# Reading a nanobody interface on an archaeal HIT protein

The starting design is a 118-residue nanobody that rests all three of its binding loops, the CDRs, against a HIT domain-containing protein from Archaea. Every structure and binding verdict here comes from computation, not from experiment.

Target sequence: MKTIFTEIIEGRIPCNLVYENDSVIAFLDINPASRGHTLLVPKEPVERIDQLSRDAAAELGAAIPKVCRAVMKATGAIAYNLIQNNGREAGMTVPHVHIHIIPRYPESSHSFTWNHGSLEQTEAAELAKSIKDSILD

Starting nanobody: EVQLVESGGGLVQPGGSLRLSCAASGFPIRLAIMSWVRQAPGKGLEWIGRIVGSGDKDYNPSLQSLVTISRDNSKNTLYLQMNSLRAEDTATYYCARFRMWTNKFIYWGQGTTVTVSS

Co-folded model of the target and the binder:
């Protein structure tokens, strides 16, 4: 599968590199939500995070803390969001797993707001069991 | 532990064909930039070509008509098919993994020797 991120990984499209190892690459977003907005991308070209191989998922996870620390140190940001969208309805625009690291500053107005709901206890217990029973190893 | 092990070298007559193999372990070649490089006796390294994660291939223009790079991702193995071999193709042939953004070959095999002689 070829995506715009595959083109960056393979050197056909330039980027502002932040980090690279055998399994992941990280670089600045060219249309940033905030100063230092960074994309952390597995080299494995799958569309959704639940499609990553075990090893690719582990290597992606291991890279998150170190890239986040470097972004925060370099930007002087006071906080950051990690956002990873799966599916177009969740805001995915590139069909290749990527984690947004979005620094926040005192003047930042961007926010995530959720409508809080409730779930009846019997229904919650049934749903939890259904989810648990659907976990495959 | 990363290992690259080339095989399939040997003595071949001029005009002959040979397929070299490179068995990789410790990483999946389907995600890697893999290259073939050779060194003729008394000479420097000569880049033959590469195959990248997407399957795209690039070749040294001077060798392009003589070689074909392929891989079998299920066997984690890289191949070099060589045809119409000449005495000047006598060399040790290496496979190597290249890391694009550091611009370095990060893993090398030990090489396999091809001798083209009557």
């Amino acid at each position: 599968m070829k995506t715009i991120f595959t083109e960056i990984i393979e050197g056909r499209i330039p980027c502002n590199l932040v980090y690279e190892n055998d399994s992941v690459i990280a670089f600045l977003d060219i249309n940033p939500a905030s100063r230092g907005h960074t994309l952390l991308v597995p080299k494995e070209p799958v569309e959704r995070i639940d499609q990553l191989s075990r090893d690719a998922a582990a290597e992606l996870g291991a890279a998150i803390p170190k890239v986040c620390r470097a972004v925060m140190k370099a930007t002087g940001a006071i906080a950051y969001n990690l956002i990873q969208n799966n599916g177009r309805e969740a805001g995915m625009t590139v069909p290749h797993v990527h984690i947004h690291i979005i620094p926040r500053y005192p003047e930042s107005s961007h926010s995530f707001t959720w409508n809080h709901g409730s779930l009846e206890q019997t229904e919650a217990a049934e749903l939890a069991k259904s989810i648990k029973d659907s976990i495959l190893d | 532990e990363v290992q690259l092990v080339e095989s399939g070298g040997g003595l071949v007559q001029p005009g002959g064909s040979l397929r070299l193999s490179c068995a990789a372990s410790g990483f999946p070649i389907r995600l890697a930039i893999m290259s073939w490089v050779r060194q003729a006796p008394g000479k420097g390294l000569e880049w033959i070509g590469r195959i990248v994660g997407s399957g795209d291939k690039d070749y040294n223009p001077s060798l392009q008509s003589l070689v074909t790079i392929s891989r079998d991702n299920s066997k984690n193995t890289l191949y070099l098919q060589m045809n119409s071999l000449r005495a000047e193709d006598t060399a040790t042939y290496y496979c190597a993994r290249f890391r694009m953004w550091t611009n370095k070959f990060i893993y090398w095999g030990q090489g396999t020797t091809v001798t083209v002689s009557s």

Residues are numbered sequentially along each chain, without an antibody scheme. In CDR1, R30 and L31 meet the target's E44. CDR2 gathers around target E10, a helix residue, while its D56 pairs with target K2 and R12. In CDR3, R97, R99 and Y107 reach target D22, and M100 and W101 lie against the surface around target G11.

Each step makes one or two mutations in the template, meaning the best nanobody so far.

## CDR3 and the polar contacts around it

Q: Step 1 makes W101→Y in CDR3. What happens with a smaller aromatic ring?

A: Predicted binding is weaker. The tryptophan touches target I8, G11, P14, C15, L17, E20 and I25, and it hydrogen bonds to the backbone of I8. The tyrosine variant cannot be placed reliably on the target. Its ring may be unable to reproduce the indole's fit and hydrogen bond.

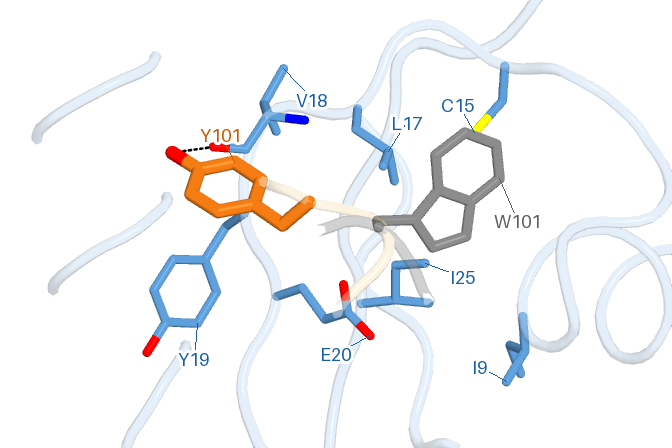
W101→Y near target L17, E20 and I25, with the old side chain in gray, the new one in orange and target residues in blue. Throughout, dashed lines are the polar contacts of just the one model drawn; the description keeps to bonds found in a majority of the models.

Q: Step 2 combines I29→F in CDR1 with W101→I in CDR3. How does the pair fare?

A: It is predicted to be deleterious. Binder I29 has no stable contact to lose, whereas W101 has many, and the variant's position on the target is uncertain. Losing the ring is a plausible cost, but phenylalanine could also disturb CDR1, so neither mutation can be singled out.

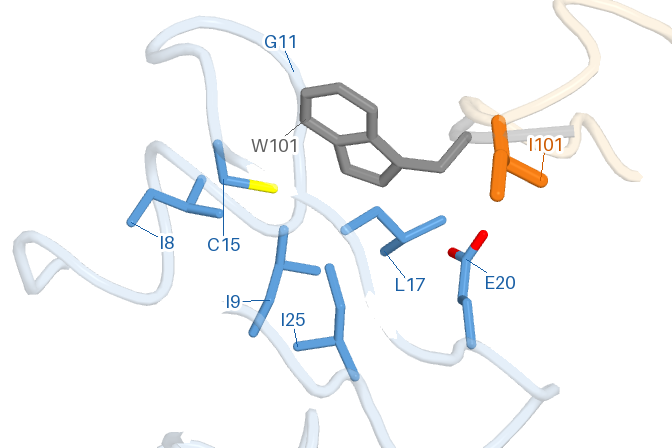
W101→I, with the variant laid onto the template's pose, near target I8, L17, E20 and I25.

Q: What does M100→T, also in CDR3, do in step 3?

A: The predicted effect is negative. Methionine lies against target E10 and G11, and with threonine no dependable binding arrangement emerges. A short, polar side chain probably covers this surface less well than a longer nonpolar one.

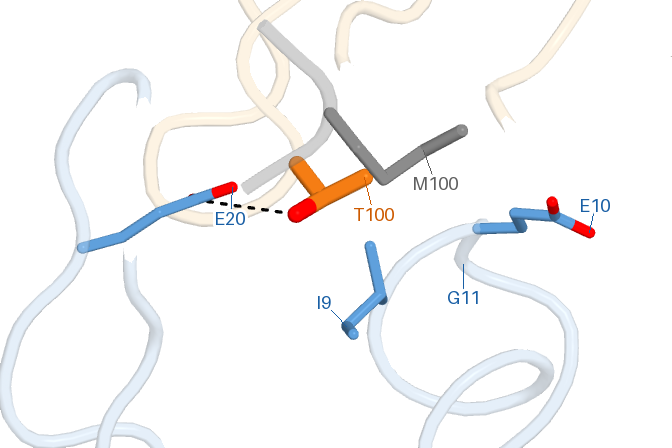
M100→T beside target I9, E10, G11 and E20.

Q: Step 4 introduces two asparagines, S54→N in CDR2 and Y107→N in CDR3. What is the result?

A: The variant is a poorer predicted binder. Binder S54 touches target K2 and hydrogen bonds to E10, while Y107 hydrogen bonds to target D22. Asparagine can form such bonds too, but perhaps not at these distances; the variant's placement is too uncertain to tell. The starting design remains the template.

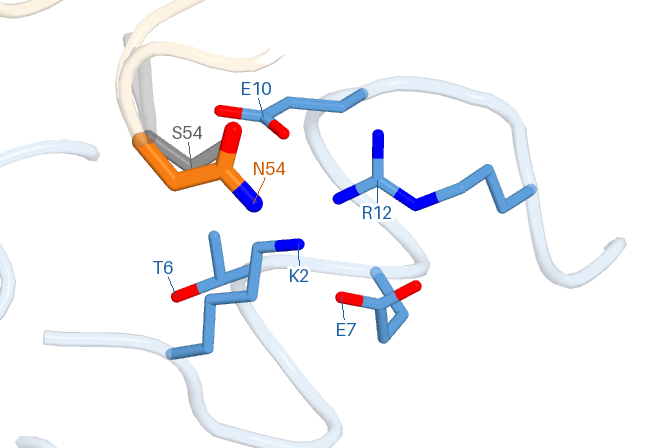
S54→N, with the variant overlaid on the template's pose, near target K2, E10 and R12.

Q: Step 5 changes two CDR3 neighbours, M100→L and W101→I. How do they do together?

A: The predicted effect is positive, and both mutations enter the template. The nanobody shifts on the target. L100 keeps methionine's contact with target G11, exchanges E10 for I9 and adds a backbone hydrogen bond to E20. I101 gives up the bond to target I8 and lies along L17, V18, Y19 and E20, keeping its own backbone bond to E20.

Elsewhere, binder L31 reaches target K43, and binder I33 and R50 reach E10, although R97 and Y107 lose hydrogen bonds to target D22. Since W101→I also appears in step 2, its effect seems to depend on the accompanying mutation.

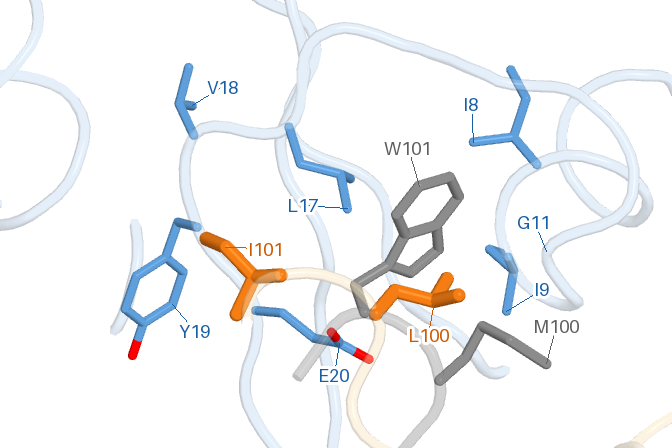
M100→L and W101→I near target I9, G11 and L17 through E20.

## CDR2 and CDR1

Q: In step 6, CDR2 receives V52→L and G53→L. What does the added bulk do?

A: Predicted binding is stronger, and both leucines are carried forward. L52 rests against target E10 as valine does. L53 keeps glycine's backbone hydrogen bond to E10 and adds packing against target I9, E10 and K43. The main salt bridge to target R12 passes from binder D56 to D58, and R50 loses its bond to E10.

Charged residues have nonpolar stems that a leucine can cover, which may explain the gain, though the two mutations are not tested separately.

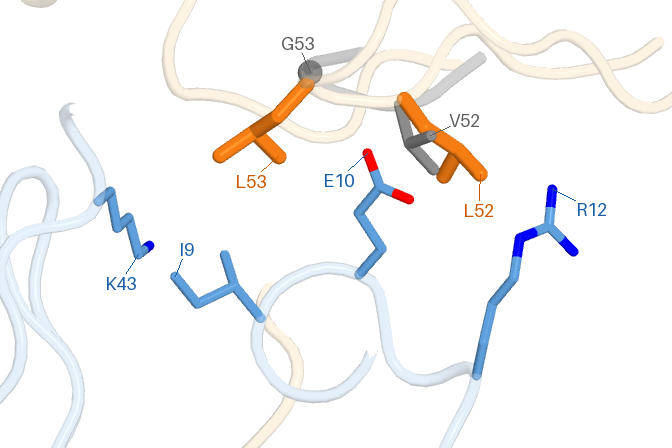
V52→L and G53→L with target I9, E10, R12 and K43.

Q: Step 7 pairs R30→S in CDR1 with L53→Q in CDR2. How does this compare with the template?

A: It is a far poorer predicted binder. Serine loses the arginine's salt bridge to target E44 and finds no lasting partner. Glutamine still touches target I9 but loses E10 and K43, including the backbone hydrogen bond to E10. This step alone cannot say which loss matters more.

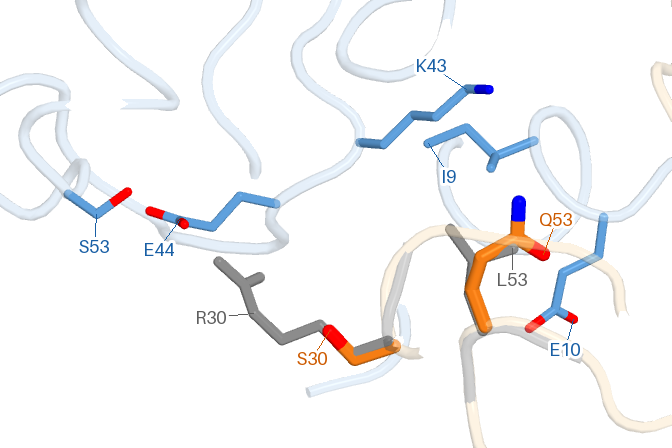
R30→S and L53→Q near target I9, E10, K43 and E44.

Q: Step 8 puts an aromatic ring in CDR2 with L53→Y. What follows?

A: Predicted binding is much weaker, so leucine stays. Tyrosine retains the packing against target I9, E10 and K43 and the backbone bond to E10, and it even adds a hydrogen bond to K43. The contacts do not explain this result.

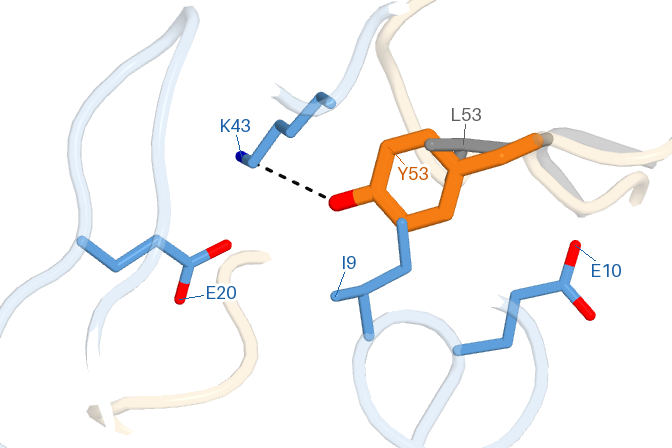
L53→Y among target I9, E10, E20 and K43.

Q: Step 9 removes a charge from CDR1 with R30→T. What is the effect?

A: The mutation is predicted to be beneficial and joins the template. The salt bridge to target E44 disappears, and threonine makes no persistent contact. Meanwhile binder R97 and Y107 regain their hydrogen bonds to target D22, and L53 loses touch with target K43. The benefit may therefore be indirect, through a small change in how the nanobody sits.

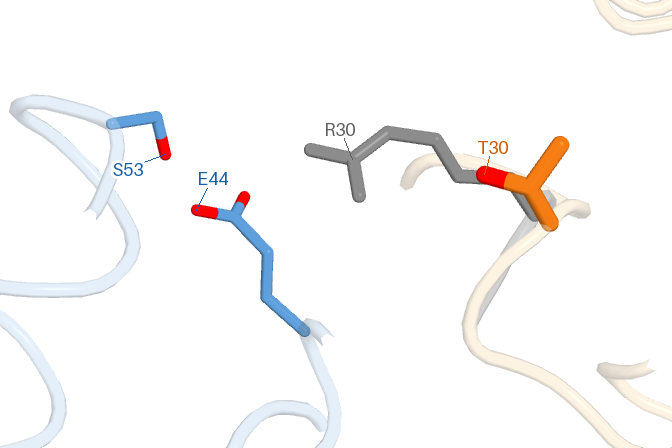
R30→T with target E44 and S53.

## CDR3 at the target's acidic loop

Q: Step 10 replaces an arginine in CDR3, R99→S. How does the design respond?

A: The predicted effect is strongly negative. R99 lies along target E20 and N21, hydrogen bonds to the E20 backbone and forms a salt bridge with D22. With serine, the model finds no trustworthy placement. Arginine's reach and charge appear to suit this acidic stretch, despite the nearby positive charge of target K43.

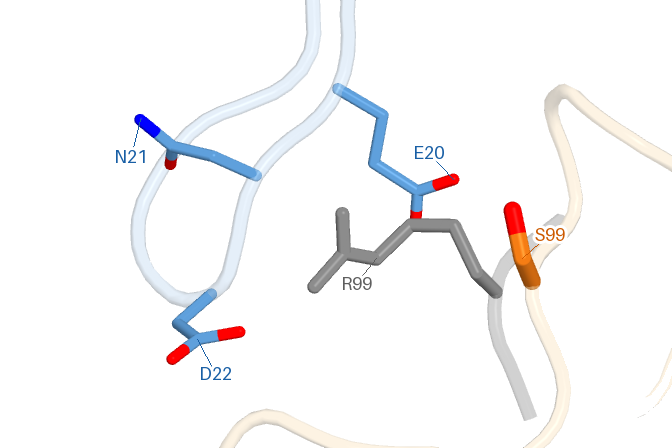
R99→S beside target E20, N21 and D22.

Q: What about R99→L together with I106→T, both in CDR3, in step 11?

A: This variant is a much poorer predicted binder. Leucine only grazes target E20 and cannot form the salt bridge to D22, while threonine loses isoleucine's faint contact with D22. Binder R97 also loses some of its hold on D22. Read alongside step 10, this suggests that nonpolar bulk cannot stand in for R99, although I106→T may contribute.

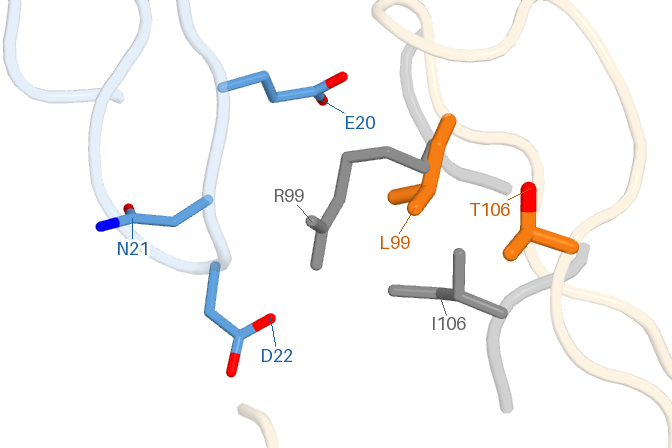
R99→L and I106→T near target E20, N21 and D22.

## Around the target's helix

Q: Step 12 makes CDR1 more polar with L31→S and I33→N. Which way does the prediction move?

A: Predicted binding becomes far weaker. In the template, L31 leans on target K43 and E44, and I33 on target E10. The variant has no well-defined position, so its contacts are unknown. Small polar groups probably cover the stems of these charged residues poorly, but the blame cannot be divided between the two mutations.

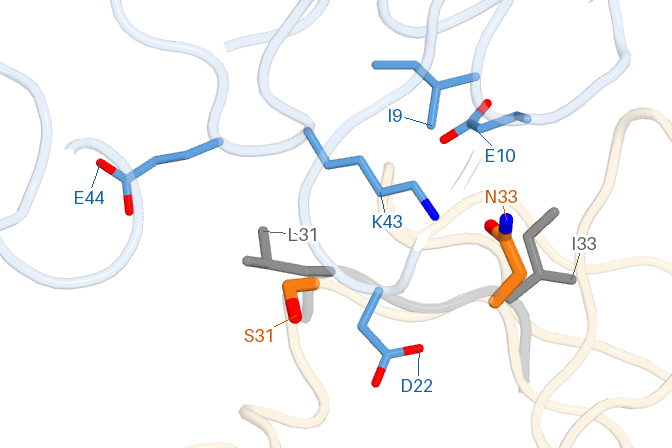
L31→S and I33→N, with the variant overlaid on the template's pose, near target E10, K43 and E44.

Q: Step 13 makes L53→Q in CDR2 by itself. What does it do alone?

A: It is predicted to be highly deleterious. As in step 7, glutamine keeps target I9 but loses both the packing and the backbone hydrogen bond at E10. This mutation could thus account for much of that earlier drop. It also suggests that a backbone bond can depend on the side chain that seats the loop.

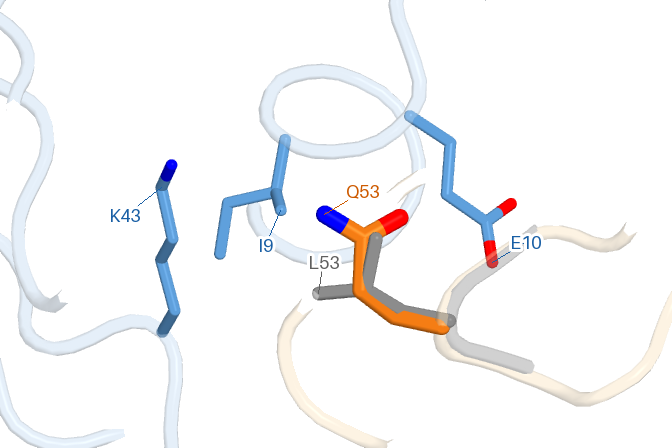
L53→Q beside target I9, E10 and K43.

## Along CDR3

Q: Step 14 alters the charges of CDR3 with R97→E and I101→R. How does that turn out?

A: The predicted effect is large and negative, leaving the template unchanged. R97 forms a salt bridge and a hydrogen bond with target D22, and I101 lines target L17 through E20. The variant cannot be positioned with confidence. Glutamate would be expected to repel D22, and arginine may fit the partly nonpolar strand poorly; either or both could be responsible.

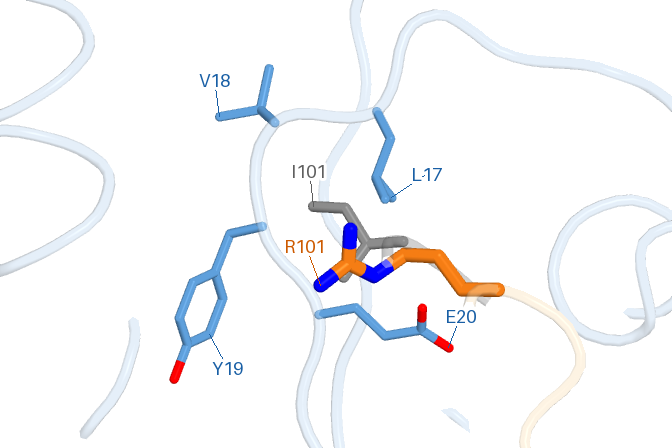
I101→R against target L17, V18, Y19 and E20.

Q: Step 15 places an acid near the end of CDR3, I106→D. What comes of it?

A: The variant is a better predicted binder and becomes the template. Isoleucine only brushes target D22, and aspartate has no steady partner on the target. Elsewhere, binder R99 gains a salt bridge to target E20, L53 regains target K43, and L100 regains target I9. In exchange, S54 leaves target K2, and R97 keeps only its salt bridge to D22. The benefit is presumably indirect, perhaps from a resettling of CDR3.

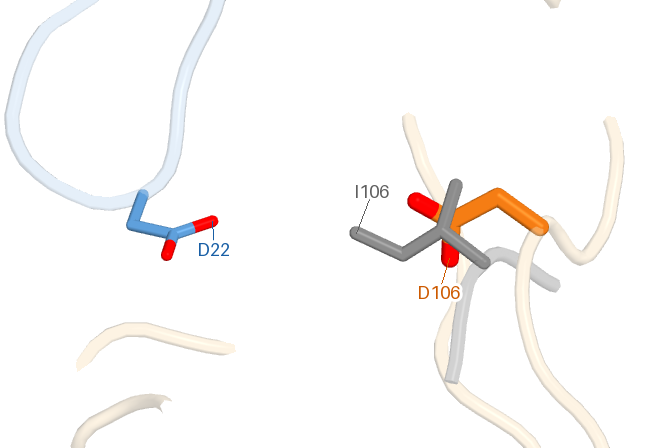
I106→D with target D22.

## The whole interface

The best design is the template after step 15, a far better predicted binder than the start, with a confidently modelled interface. It carries R30→T, V52→L, G53→L, M100→L, W101→I and I106→D.

Final nanobody: EVQLVESGGGLVQPGGSLRLSCAASGFPITLAIMSWVRQAPGKGLEWIGRILLSGDKDYNPSLQSLVTISRDNSKNTLYLQMNSLRAEDTATYYCARFRLITNKFDYWGQGTTVTVSS

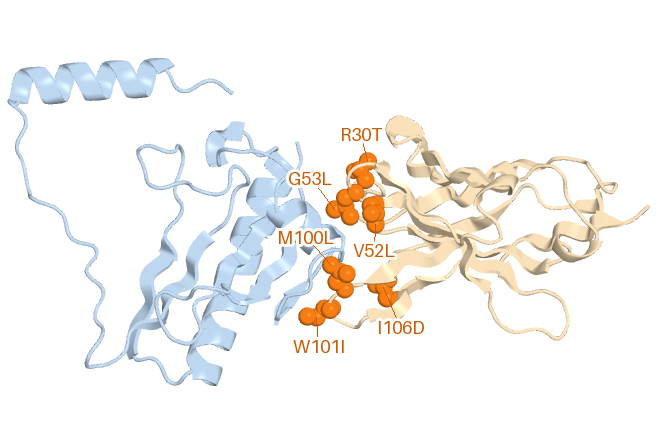
The final complex, with the target in pale blue, the nanobody in pale orange and side chains that differ from the start as orange spheres.

At the target's acidic E20 and D22, the predictions favor long, positive side chains: arginine at binder position 99 and, on less direct evidence, at 97. Next to these they favor an aliphatic pair, L100 and I101, which covers target I9, G11 and L17 through E20 while making backbone hydrogen bonds to E20.

Around target I9, E10 and K43, they favor aliphatic side chains at binder positions 31, 33, 52 and 53, with the clearest case for leucine at 53. Binder S54 supplies hydrogen bonds to E10, and the acidic D56 and D58 pair with target K2 and R12. Positions 30 and 106 need no direct contact, and threonine and aspartate are preferred there to the starting residues.

The predictions argue against removing the positive charge at 99, placing glutamine or tyrosine at 53 and, in the starting pose, using threonine at 100 or tyrosine at 101. From paired mutations, they also disfavor small polar residues at 31 and 33, asparagines at 54 and 107, and an acid at 97 combined with arginine at 101.